YCII-related domain protein from Actinomycetes: minibinder design notes

The target is a YCII-related domain protein from Actinomycetes, and the binder is a minibinder.

Target sequence: MKYLLIMHMDPALWESLAAERQQEVFDGHDTFQEVIRESGEMVVTKALDFPVNTVTVKVRNGAVETAQGPYVPHESFLCGYYVVDVPSKERAVELAALIPDAKLTAVEVREVIHEAGAVV

Starting binder sequence: SPPASPEQIARARAELEEALRELEAREGSVSPMNVFMIRLSLAGLERNGRSPEKAEAVAEVMRRKLRRQ

A model of the two together, with the target as the first chain:
């Protein structure tokens, strides 16, 4: 079963951390990635750009409309995710608890219920 | 705390940008979240000159990781 482990970040929170806490976050992500790579549970990880650089696209009456910023703006934002292939939701929750962001903000655990891909 | 000098900010920015450039050139040996967090530290530095000492510490952590490879 595949799950998204979704990290969120708050820029004000990040800036408030002591340097040692920031270093722990850097190291914690490398440690976590190694754990899931060695266990064979890692599928992929992605880091995303800031919400301010997002372009929201709508089509209304055949016209393409664009706006700067996310569709639903918030102080805390999706900054990246891991995809893990695990035997249960309980295992996905255990893995999410190892991600350093879980101690600062939160990690959302969301099941991939269906998937399709382009050949690349 | 006293405001950072333009020289401190310029140095910290240059160190973070170099670390970011080196990370982005690598073939996936470190977590992409490290790239995100360097970019977050850069944005904080660029907005208000916040925490050049923290920015330099971040750059040093990344240089150490890159030297191990």
């Amino acid at each position: 079963m595949k799950y998204l482990l979704i990290m969120h970040m708050d820029p004000a929170l990040w800036e408030s951390l002591a340097a040692e806490r920031q270093q722990e976050v850097f190291d914690g992500h490398d440690t976590f990635q190694e754990v899931i790579r060695e266990s064979g549970e890692m599928v992929v990880t992605k880091a995303l750009d800031f919400p301010v650089n997002t372009v929201t696209v709508k089509v209304r009456n055949g016209a393409v409309e664009t706006a700067q910023g996310p569709y639903v703006p918030h102080e805390s934002f999706l900054c990246g995710y891991y995809v893990v292939d695990v035997p249960s939701k309980e295992r996905a929750v255990e893995l999410a608890a190892l991600i350093p962001d879980a101690k600062l903000t939160a990690v959302e655990v969301r099941e991939v219920i269906h998937e399709a891909g382009a050949v690349v | 705390s006293p405001p950072a000098s333009p020289e401190q900010i310029a140095r910290a920015r240059a160190e973070l940008e170099e670390a970011l450039r080196e990370l982005e050139a690598r073939e996936g040996s470190v977590s992409p979240m490290n790239v995100f967090m360097i970019r977050l530290s850069l944005a904080g530095l660029e907005r208000n000159g916040r925490s050049p000492e923290k920015a330099e510490a971040v750059a040093e952590v990344m240089r150490r990781k890159l030297r191990r490879q």

Structures and outcomes here are all computed, not measured: whether a swap raised, lowered or preserved binding was judged by prediction alone.

Step 1 made the double swap N34Y/I38W on helix 2 of the starting design, which was the best design so far by default. The variant was predicted to destabilize the complex, so the starting design stayed in place. There, the binder's N34 lay against target F26 and hydrogen-bonded to D30, and I38 also rested on F26. The variant could not be placed reliably on the target, so its new contacts are unknown. Adding two large aromatic side chains around F26 at once may have brought too much bulk, though the swaps were not tested apart.

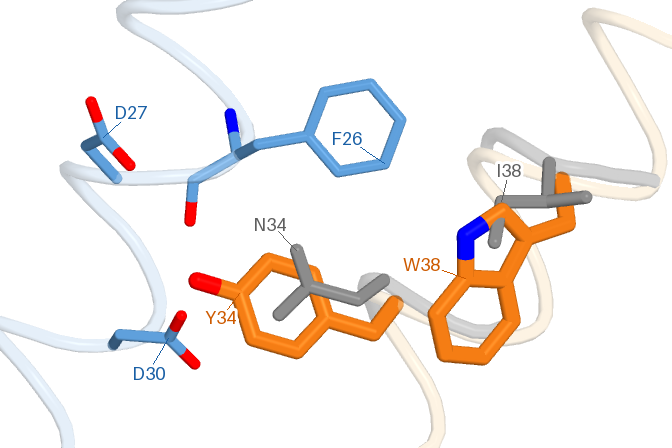
N34Y/I38W laid onto the earlier design's pose, with the old side chains in gray, the new ones in orange and target residues F26, D27 and D30 in blue. Here and below, any dashes link polar atoms that lie close in one sampled model; the discussion ignores those that don't recur across predictions.

Step 2 joined P32L/R39K on helix 2 with K54R on helix 3. Together they were predicted to destabilize the complex, and none was carried forward. P32 had packed against T45, R39 had formed a salt bridge with D49, and K54's side chain had hydrogen-bonded to the backbone of E15 and L17 while touching A18 and A19. No trustworthy pose came out for the variant. Two of the three swaps kept their positive charge, so a loss of charge cannot be the reason; the contacts leave the result unexplained.

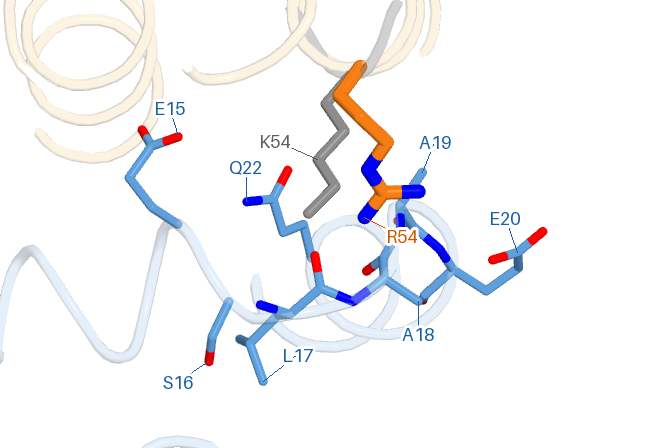
K54R laid onto the earlier design's pose, near target residues E15, L17, A18 and A19.

Step 3 tried N34M/L40N, both on helix 2. This pair was predicted to destabilize the complex strongly, and the starting design remained the one to beat. L40 had sat among M9, P11, W14 and F50, a largely hydrophobic group, while N34 had touched F26 and hydrogen-bonded to D30. The variant's own contacts could not be modelled with confidence. A polar asparagine probably suits L40's surroundings poorly, but N34M changed at the same time and may share the blame.

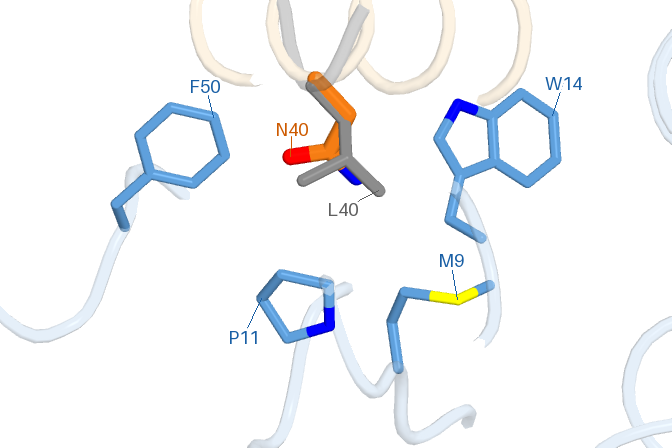
L40N laid onto the earlier design's pose, with target residues M9, P11, W14 and F50.

Step 4 combined M37D/L40M on helix 2 with K65Y on helix 3. The outcome was again a large predicted destabilization of the complex, and the variant was dropped. M37 had packed on W14, V25 and F26, L40 on M9, P11, W14 and F50, and K65 had formed salt bridges with D27 and D30. How the new side chains would sit remained unclear. Putting a negative charge among M37's hydrophobic neighbors is a plausible cause, although the loss of K65 cannot be ruled out.

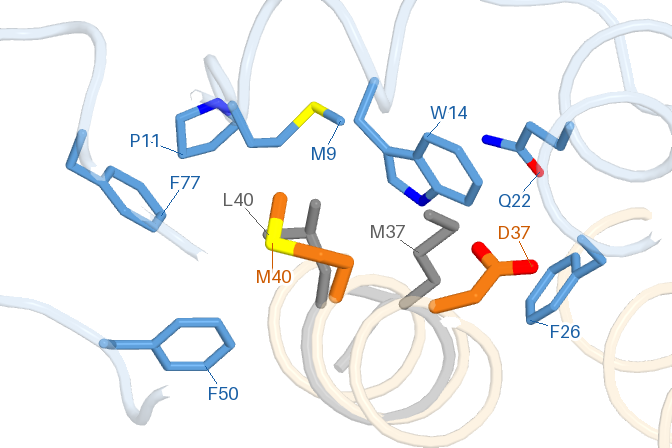
M37D/L40M laid onto the earlier design's pose, with target residues M9, W14, F26 and F50 among those drawn.

Step 5 swapped two arginines of helix 2, as R39F/R47D. The pair was predicted to destabilize the complex by a wide margin, so both arginines stayed. R39 had held a salt bridge with D49, which phenylalanine cannot form; R47 had made no steady contact with the target. The variant gave no dependable pose. Since the target's site carries several acidic residues, removing two positive charges and adding a negative one was probably unfavorable.

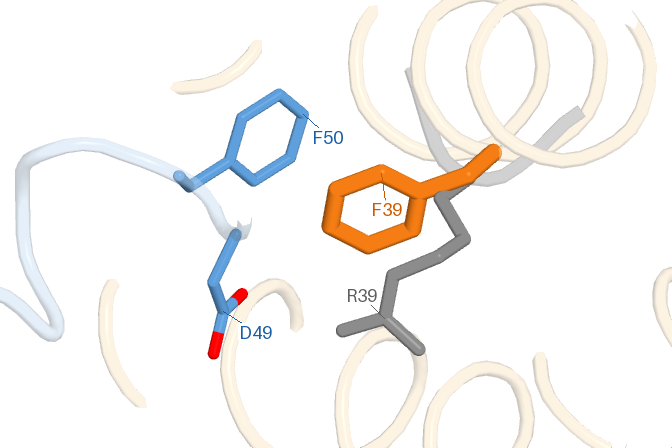
R39F, with target residues D49 and F50.

Step 6 paired F36V/L40I on helix 2. It was predicted to leave the stability of the complex about where it was, and the best design so far was not replaced. The smaller V36 kept C79 and gained A47 but gave up M9, F50 and F77. I40 kept all of L40's partners (M9, P11, W14 and F50) and added F77. Elsewhere M33 reached G80, M37's backbone hydrogen-bonded to W14, and R39 touched F50. These gains may have offset what the smaller valine lost.

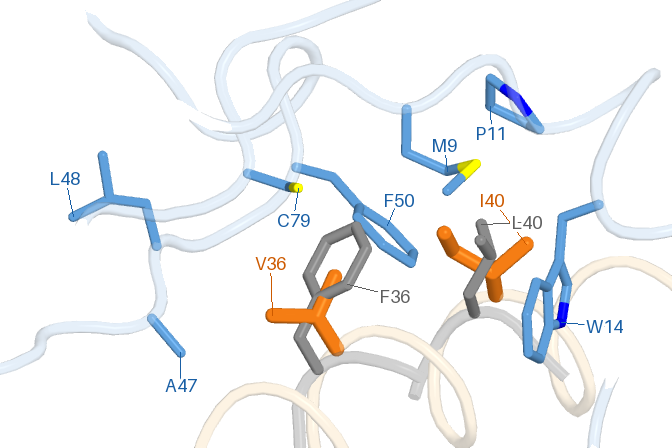
F36V/L40I, with target residues M9, W14, F50 and C79 among those drawn.

Step 7 tested N34Y/F36E, also on helix 2. The complex was predicted to be strongly destabilized, and the starting design was retained. F36 had packed on M9, F50, F77 and C79, while N34 had touched F26 and hydrogen-bonded to D30. No reliable arrangement was found for the new side chains. A charged glutamate is likely a poor match for F36's hydrophobic partners. N34Y had now appeared in two pairs without ever being tested alone.

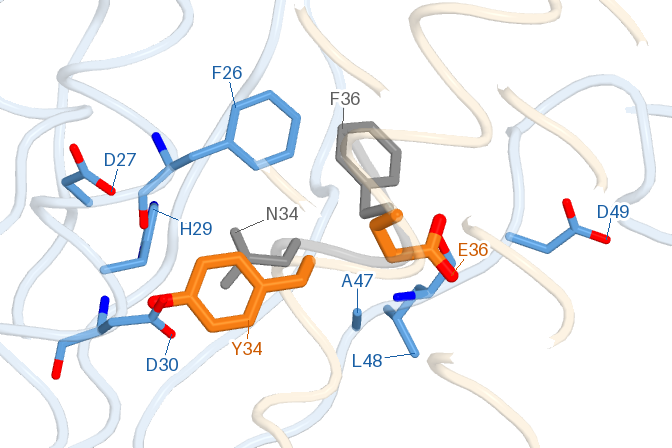
N34Y/F36E laid onto the earlier design's pose, with target residues F26, D30 and A47 among those drawn.

Step 8 put M37F on helix 2 together with V61I on helix 3. This pair was predicted to stabilize the complex, a plain improvement, and it became the best design so far. F37 kept M37's contacts with W14, V25 and F26 and added M9, while I61 stayed on Q23 as V61 had. N34's side chain now hydrogen-bonded to the backbone of F26, and L40 let go of M9. The aromatic ring may suit these hydrophobic neighbors better than methionine did, but V61I's share is unknown.

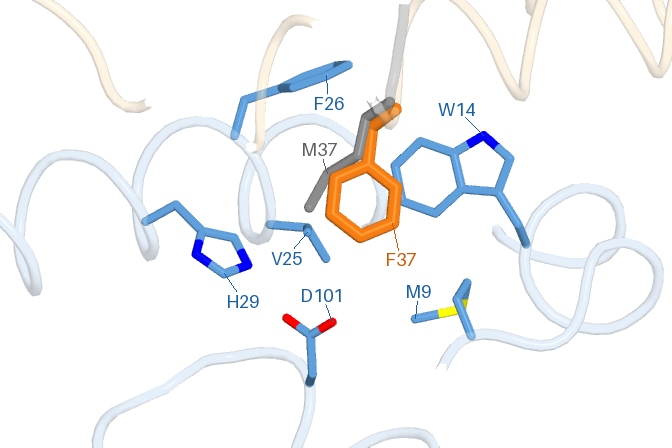
M37F, with target residues M9, W14, V25 and F26 among those drawn.

Step 9 built on that design with R39F on helix 2 and I61T on helix 3. The variant was predicted to destabilize the complex and was set aside. In the new model R39 had only brushed F50; F39 packed on it properly. T61 still touched Q23. Other contacts disappeared: N34's hydrogen bond to the backbone of F26, I38's packing on F26 and K54's on A19. Giving up a positive charge near acidic D49 may have cost more than the ring's contact returned, but I61T also changed.

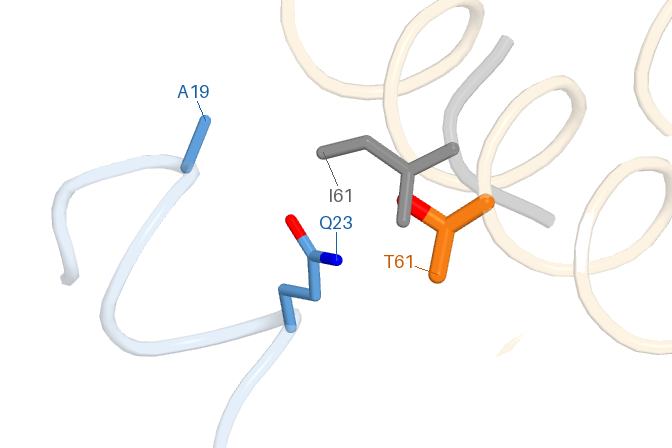
I61T, with target residues A19 and Q23.

Step 10 brought together A43D on helix 2 and A57V/V58S on helix 3. The triple swap was predicted to destabilize the complex, leaving the step 8 design in front. D43 still packed on F50, as A43 had, and V57 packed on A19, which A57 had scarcely met. S58 traded V58's packing on Q22 and F26 for a hydrogen bond to Q22. Losing hydrophobic contact with F26 may have outweighed that bond, though A43D could equally be responsible.

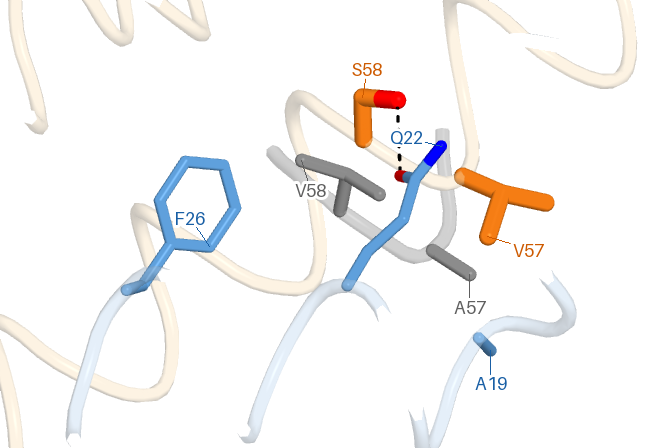
A57V/V58S, with target residues A19, Q22 and F26.

Step 11 joined R47N on helix 2 with K65M on helix 3. The complex was predicted to be destabilized, and neither swap was kept. Position 47 had no steady target contact before or after. K65 had formed salt bridges with D27 and D30; M65 packed on F26 and D30 instead, and F37 gained H29. An uncharged methionine cannot pair with two aspartates, which probably mattered, even though the packing itself looked reasonable.

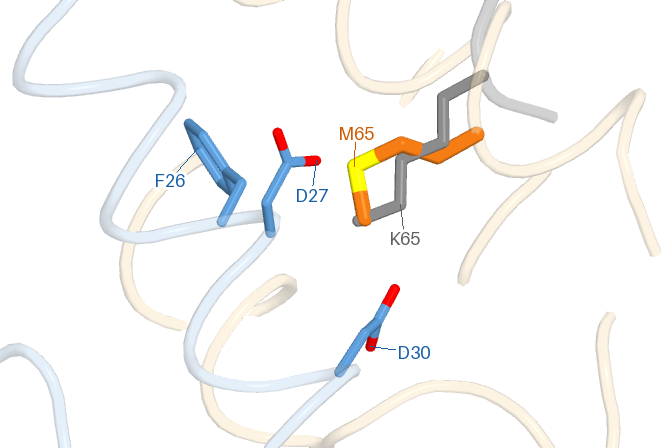
K65M, with target residues F26, D27 and D30.

Step 12 tried M33E/S41L on helix 2. The pair was predicted to destabilize the complex severely, so M33 and S41 were retained. M33 had packed on M7, H29, A47, C79 and G80, and S41 had hydrogen-bonded to W14. The variant's contacts could not be modelled dependably. Glutamate's charge is likely out of place among M33's mostly nonpolar partners, but S41L also removed a hydrogen-bonding side chain, so the two effects cannot be told apart.

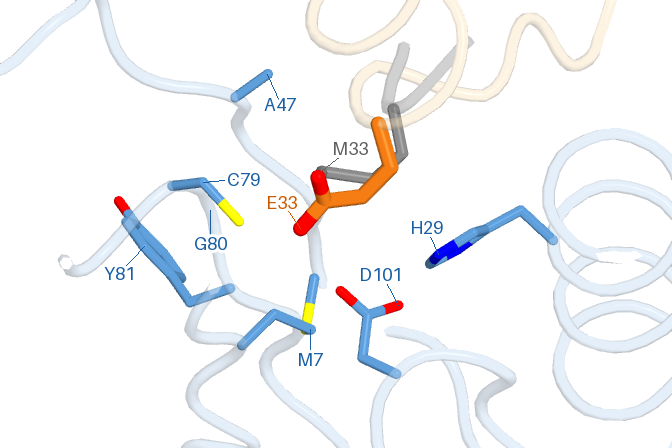
M33E, with target residues M7, H29, A47 and C79 among those drawn.

Step 13 swapped S31Y in the loop before helix 2 and F36M/I38R on that helix. It was predicted to destabilize the complex by a large amount, and the best design so far did not change. S31 had touched H29, hydrogen-bonded through its backbone to D30 and made another hydrogen bond to Y82. F36 had packed on M9, F50, F77 and C79, and I38 on F26. With no usable pose, the fate of these contacts is unknown. Tyrosine's much greater size at position 31 is one possible problem among three changes.

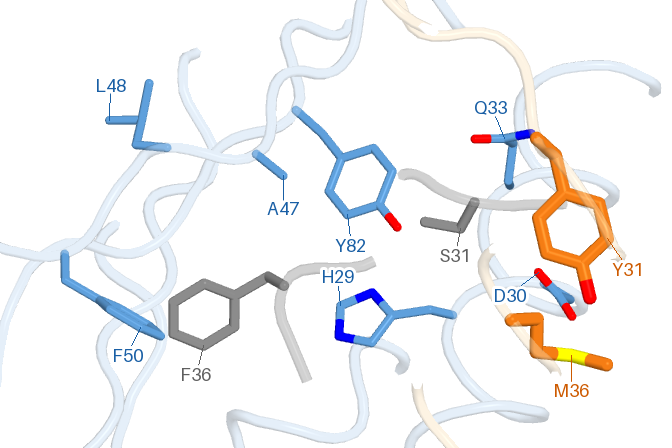
S31Y/F36M laid onto the earlier design's pose, with target residues H29, A47, F50 and Y82 among those drawn.

Step 14 combined S5T and R50M, both in loops, with N34F on helix 2. The variant was predicted to stabilize the complex by a large margin and took over as the best design so far. F34 packed on F26 and D30, replacing N34's packing on F26 and hydrogen bond to its backbone. M50 packed on E15, which R50 had hardly met; position 5 had no steady target contact either way. P32 also gained K46, and I61 and K65 gained F26, while S31 lost its packing on H29 and its hydrogen bonds to D30 and Y82. An aromatic ring against F26 is a likely contributor, but the three swaps were never separated.

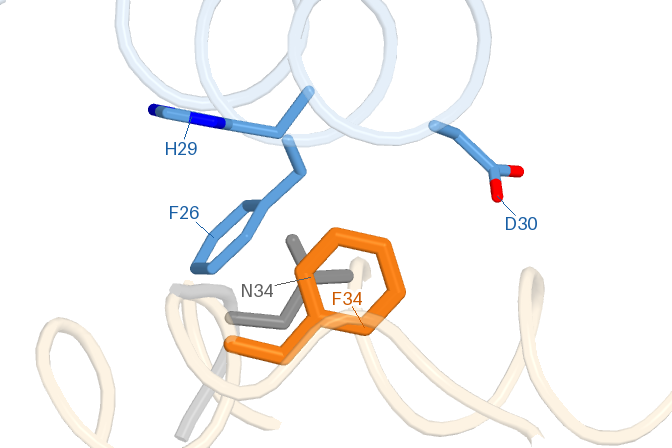
N34F, with target residues F26, H29 and D30.

Step 15 made the swap P32V/L40N on helix 2 of this new design. It was predicted to destabilize the complex strongly and was not carried forward. V32 kept T45 and K46 and added A47. N40 kept P11, W14 and F50, and its side chain hydrogen-bonded to the backbone of P11 and to E15. Backbone hydrogen bonds also appeared from G28 to R37 and from V30 to Q33, and S31 regained H29, while R39 lost its salt bridge with D49. Most contacts were therefore kept or gained, and they do not explain so large a drop; the cost of placing polar asparagine in a hydrophobic setting is one possibility.

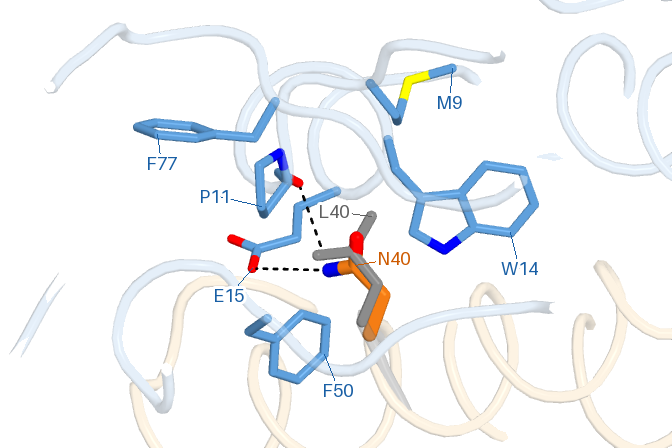
L40N, with target residues P11, W14, E15 and F50 among those drawn.

Step 16 tested S31M in the loop with F37Y/R39Y on helix 2. The three together were predicted to destabilize the complex, so the step 14 design held its place. M31 packed on H29 and Q33, which S31 had only grazed. Y37 kept M9, W14, V25 and F26, and added H29 and a hydrogen bond to D101. Y39, however, merely skimmed F50 where R39 had bridged to D49. F34 also lost D30, F36 lost M9 and M62 lost F26, while P32 gained A47 and I38 gained F26. The missing salt bridge is a plausible cause, but not an isolated one.

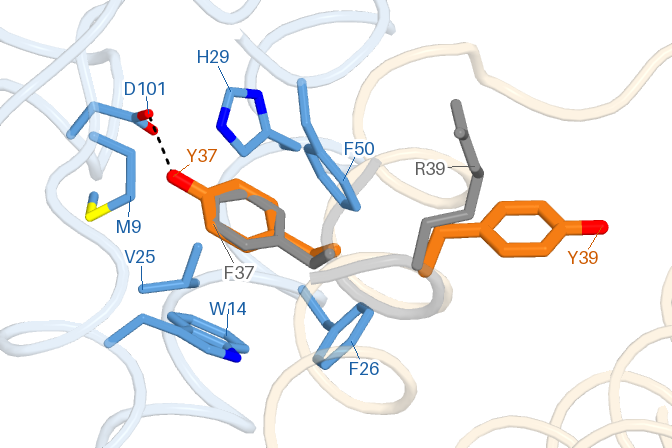
F37Y/R39Y, with target residues M9, W14, F26, F50 and D101 among those drawn.

Step 17 joined R39E/A43G on helix 2 with V58S on helix 3. The complex was predicted to be heavily destabilized, and all three original residues stayed. R39 had formed its salt bridge with D49, A43 had packed on F50, and V58 on F26. The variant's pose was too uncertain to read. Glutamate at position 39 would likely repel D49 rather than attract it, though the other two swaps also cut back nonpolar side chains.

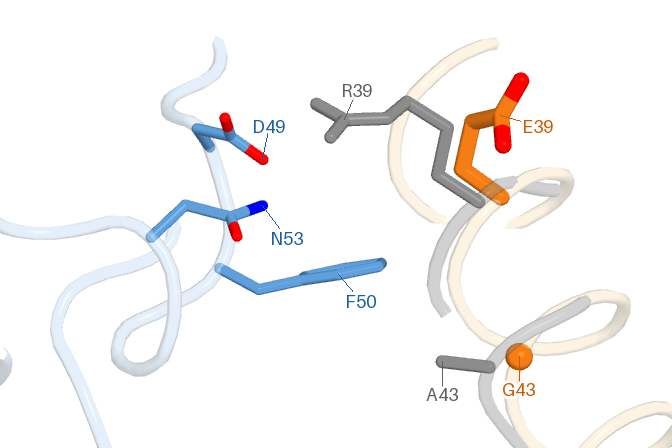
R39E/A43G, with target residues D49, F50 and N53.

Step 18 put P32N/G44D on helix 2 and M62F on helix 3. This combination was predicted to destabilize the complex greatly and was rejected. P32 had packed on T45 and K46, M62 on F26, and G44 had come only loosely near E15. No credible pose was obtained for the variant. A new negative charge at position 44, close to acidic E15, may have been unfavorable, but the effects of the three swaps cannot be divided.

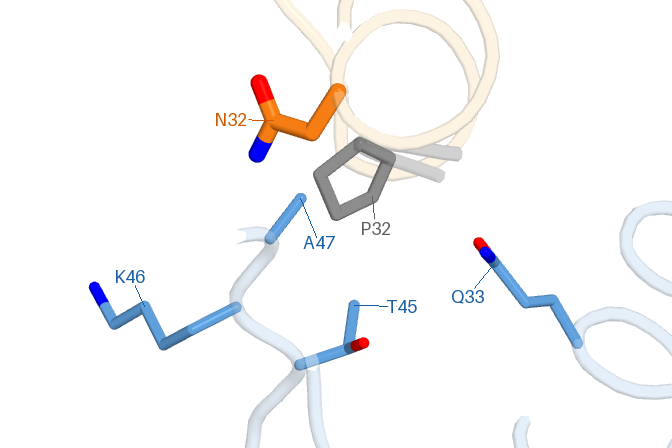
P32N laid against target residues Q33, T45, K46 and A47.

The overall best was the design from step 14, which differs from the start by S5T, N34F, M37F, R50M and V61I. It was predicted to stabilize the complex by a large margin over the starting design, with a confidently modelled interface.

Final binder sequence: SPPATPEQIARARAELEEALRELEAREGSVSPMFVFFIRLSLAGLERNGMSPEKAEAVAEIMRRKLRRQ

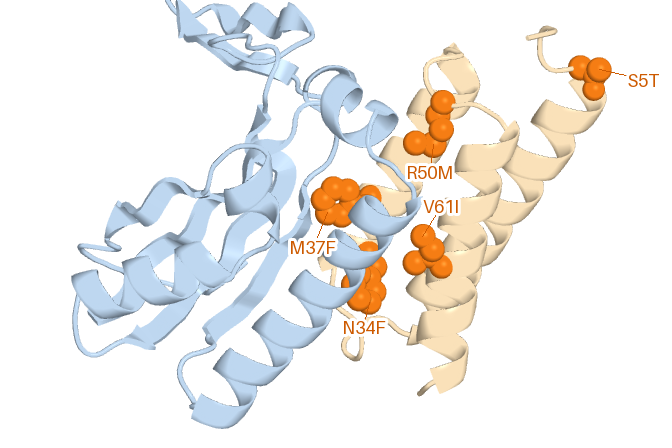
The whole final complex, with the target in pale blue, the binder in pale orange and the side chains that differ from the start as orange spheres.

What this target wants from a binder, as far as the predictions go, is a largely hydrophobic helix 2 with positive charges around it. M33, F34, F36, F37 and L40 carry the center, facing target residues that include M7, M9, W14, V25, F26, F50, F77 and C79. The predictions favor phenylalanine at 34 and 37, although each arrived with other swaps; tyrosine at either position appeared only in variants that fared worse. At 36 and 40 some change of shape seems tolerable, since F36V/L40I was neutral, but both variants with L40N fell sharply. Acidic side chains at 33, 36 and 37 featured only in strongly destabilized variants and are best avoided.

Around that center, basic residues suit the target's acidic ones: R39 with D49, K65 with D27 and D30, and R47 with E15 in the final model. Every replacement of R39 tried, even lysine, came in a variant predicted to be worse, so arginine looks the safer choice, though no swap there was tested alone. K54 adds a side-chain hydrogen bond to the backbone of L17.

At the edges, P32 is best left alone, as leucine, valine and asparagine all appeared in losing combinations. Small A43 fits beside F50, and S41 hydrogen-bonds to W14. On helix 3, the predictions favor nonpolar V58, I61 and M62 near F26 and Q23; serine at 58 and threonine at 61 came only with losses. Because nearly every lesson rests on combined swaps, single changes at 34, 37 and 39 would be the most informative to test next.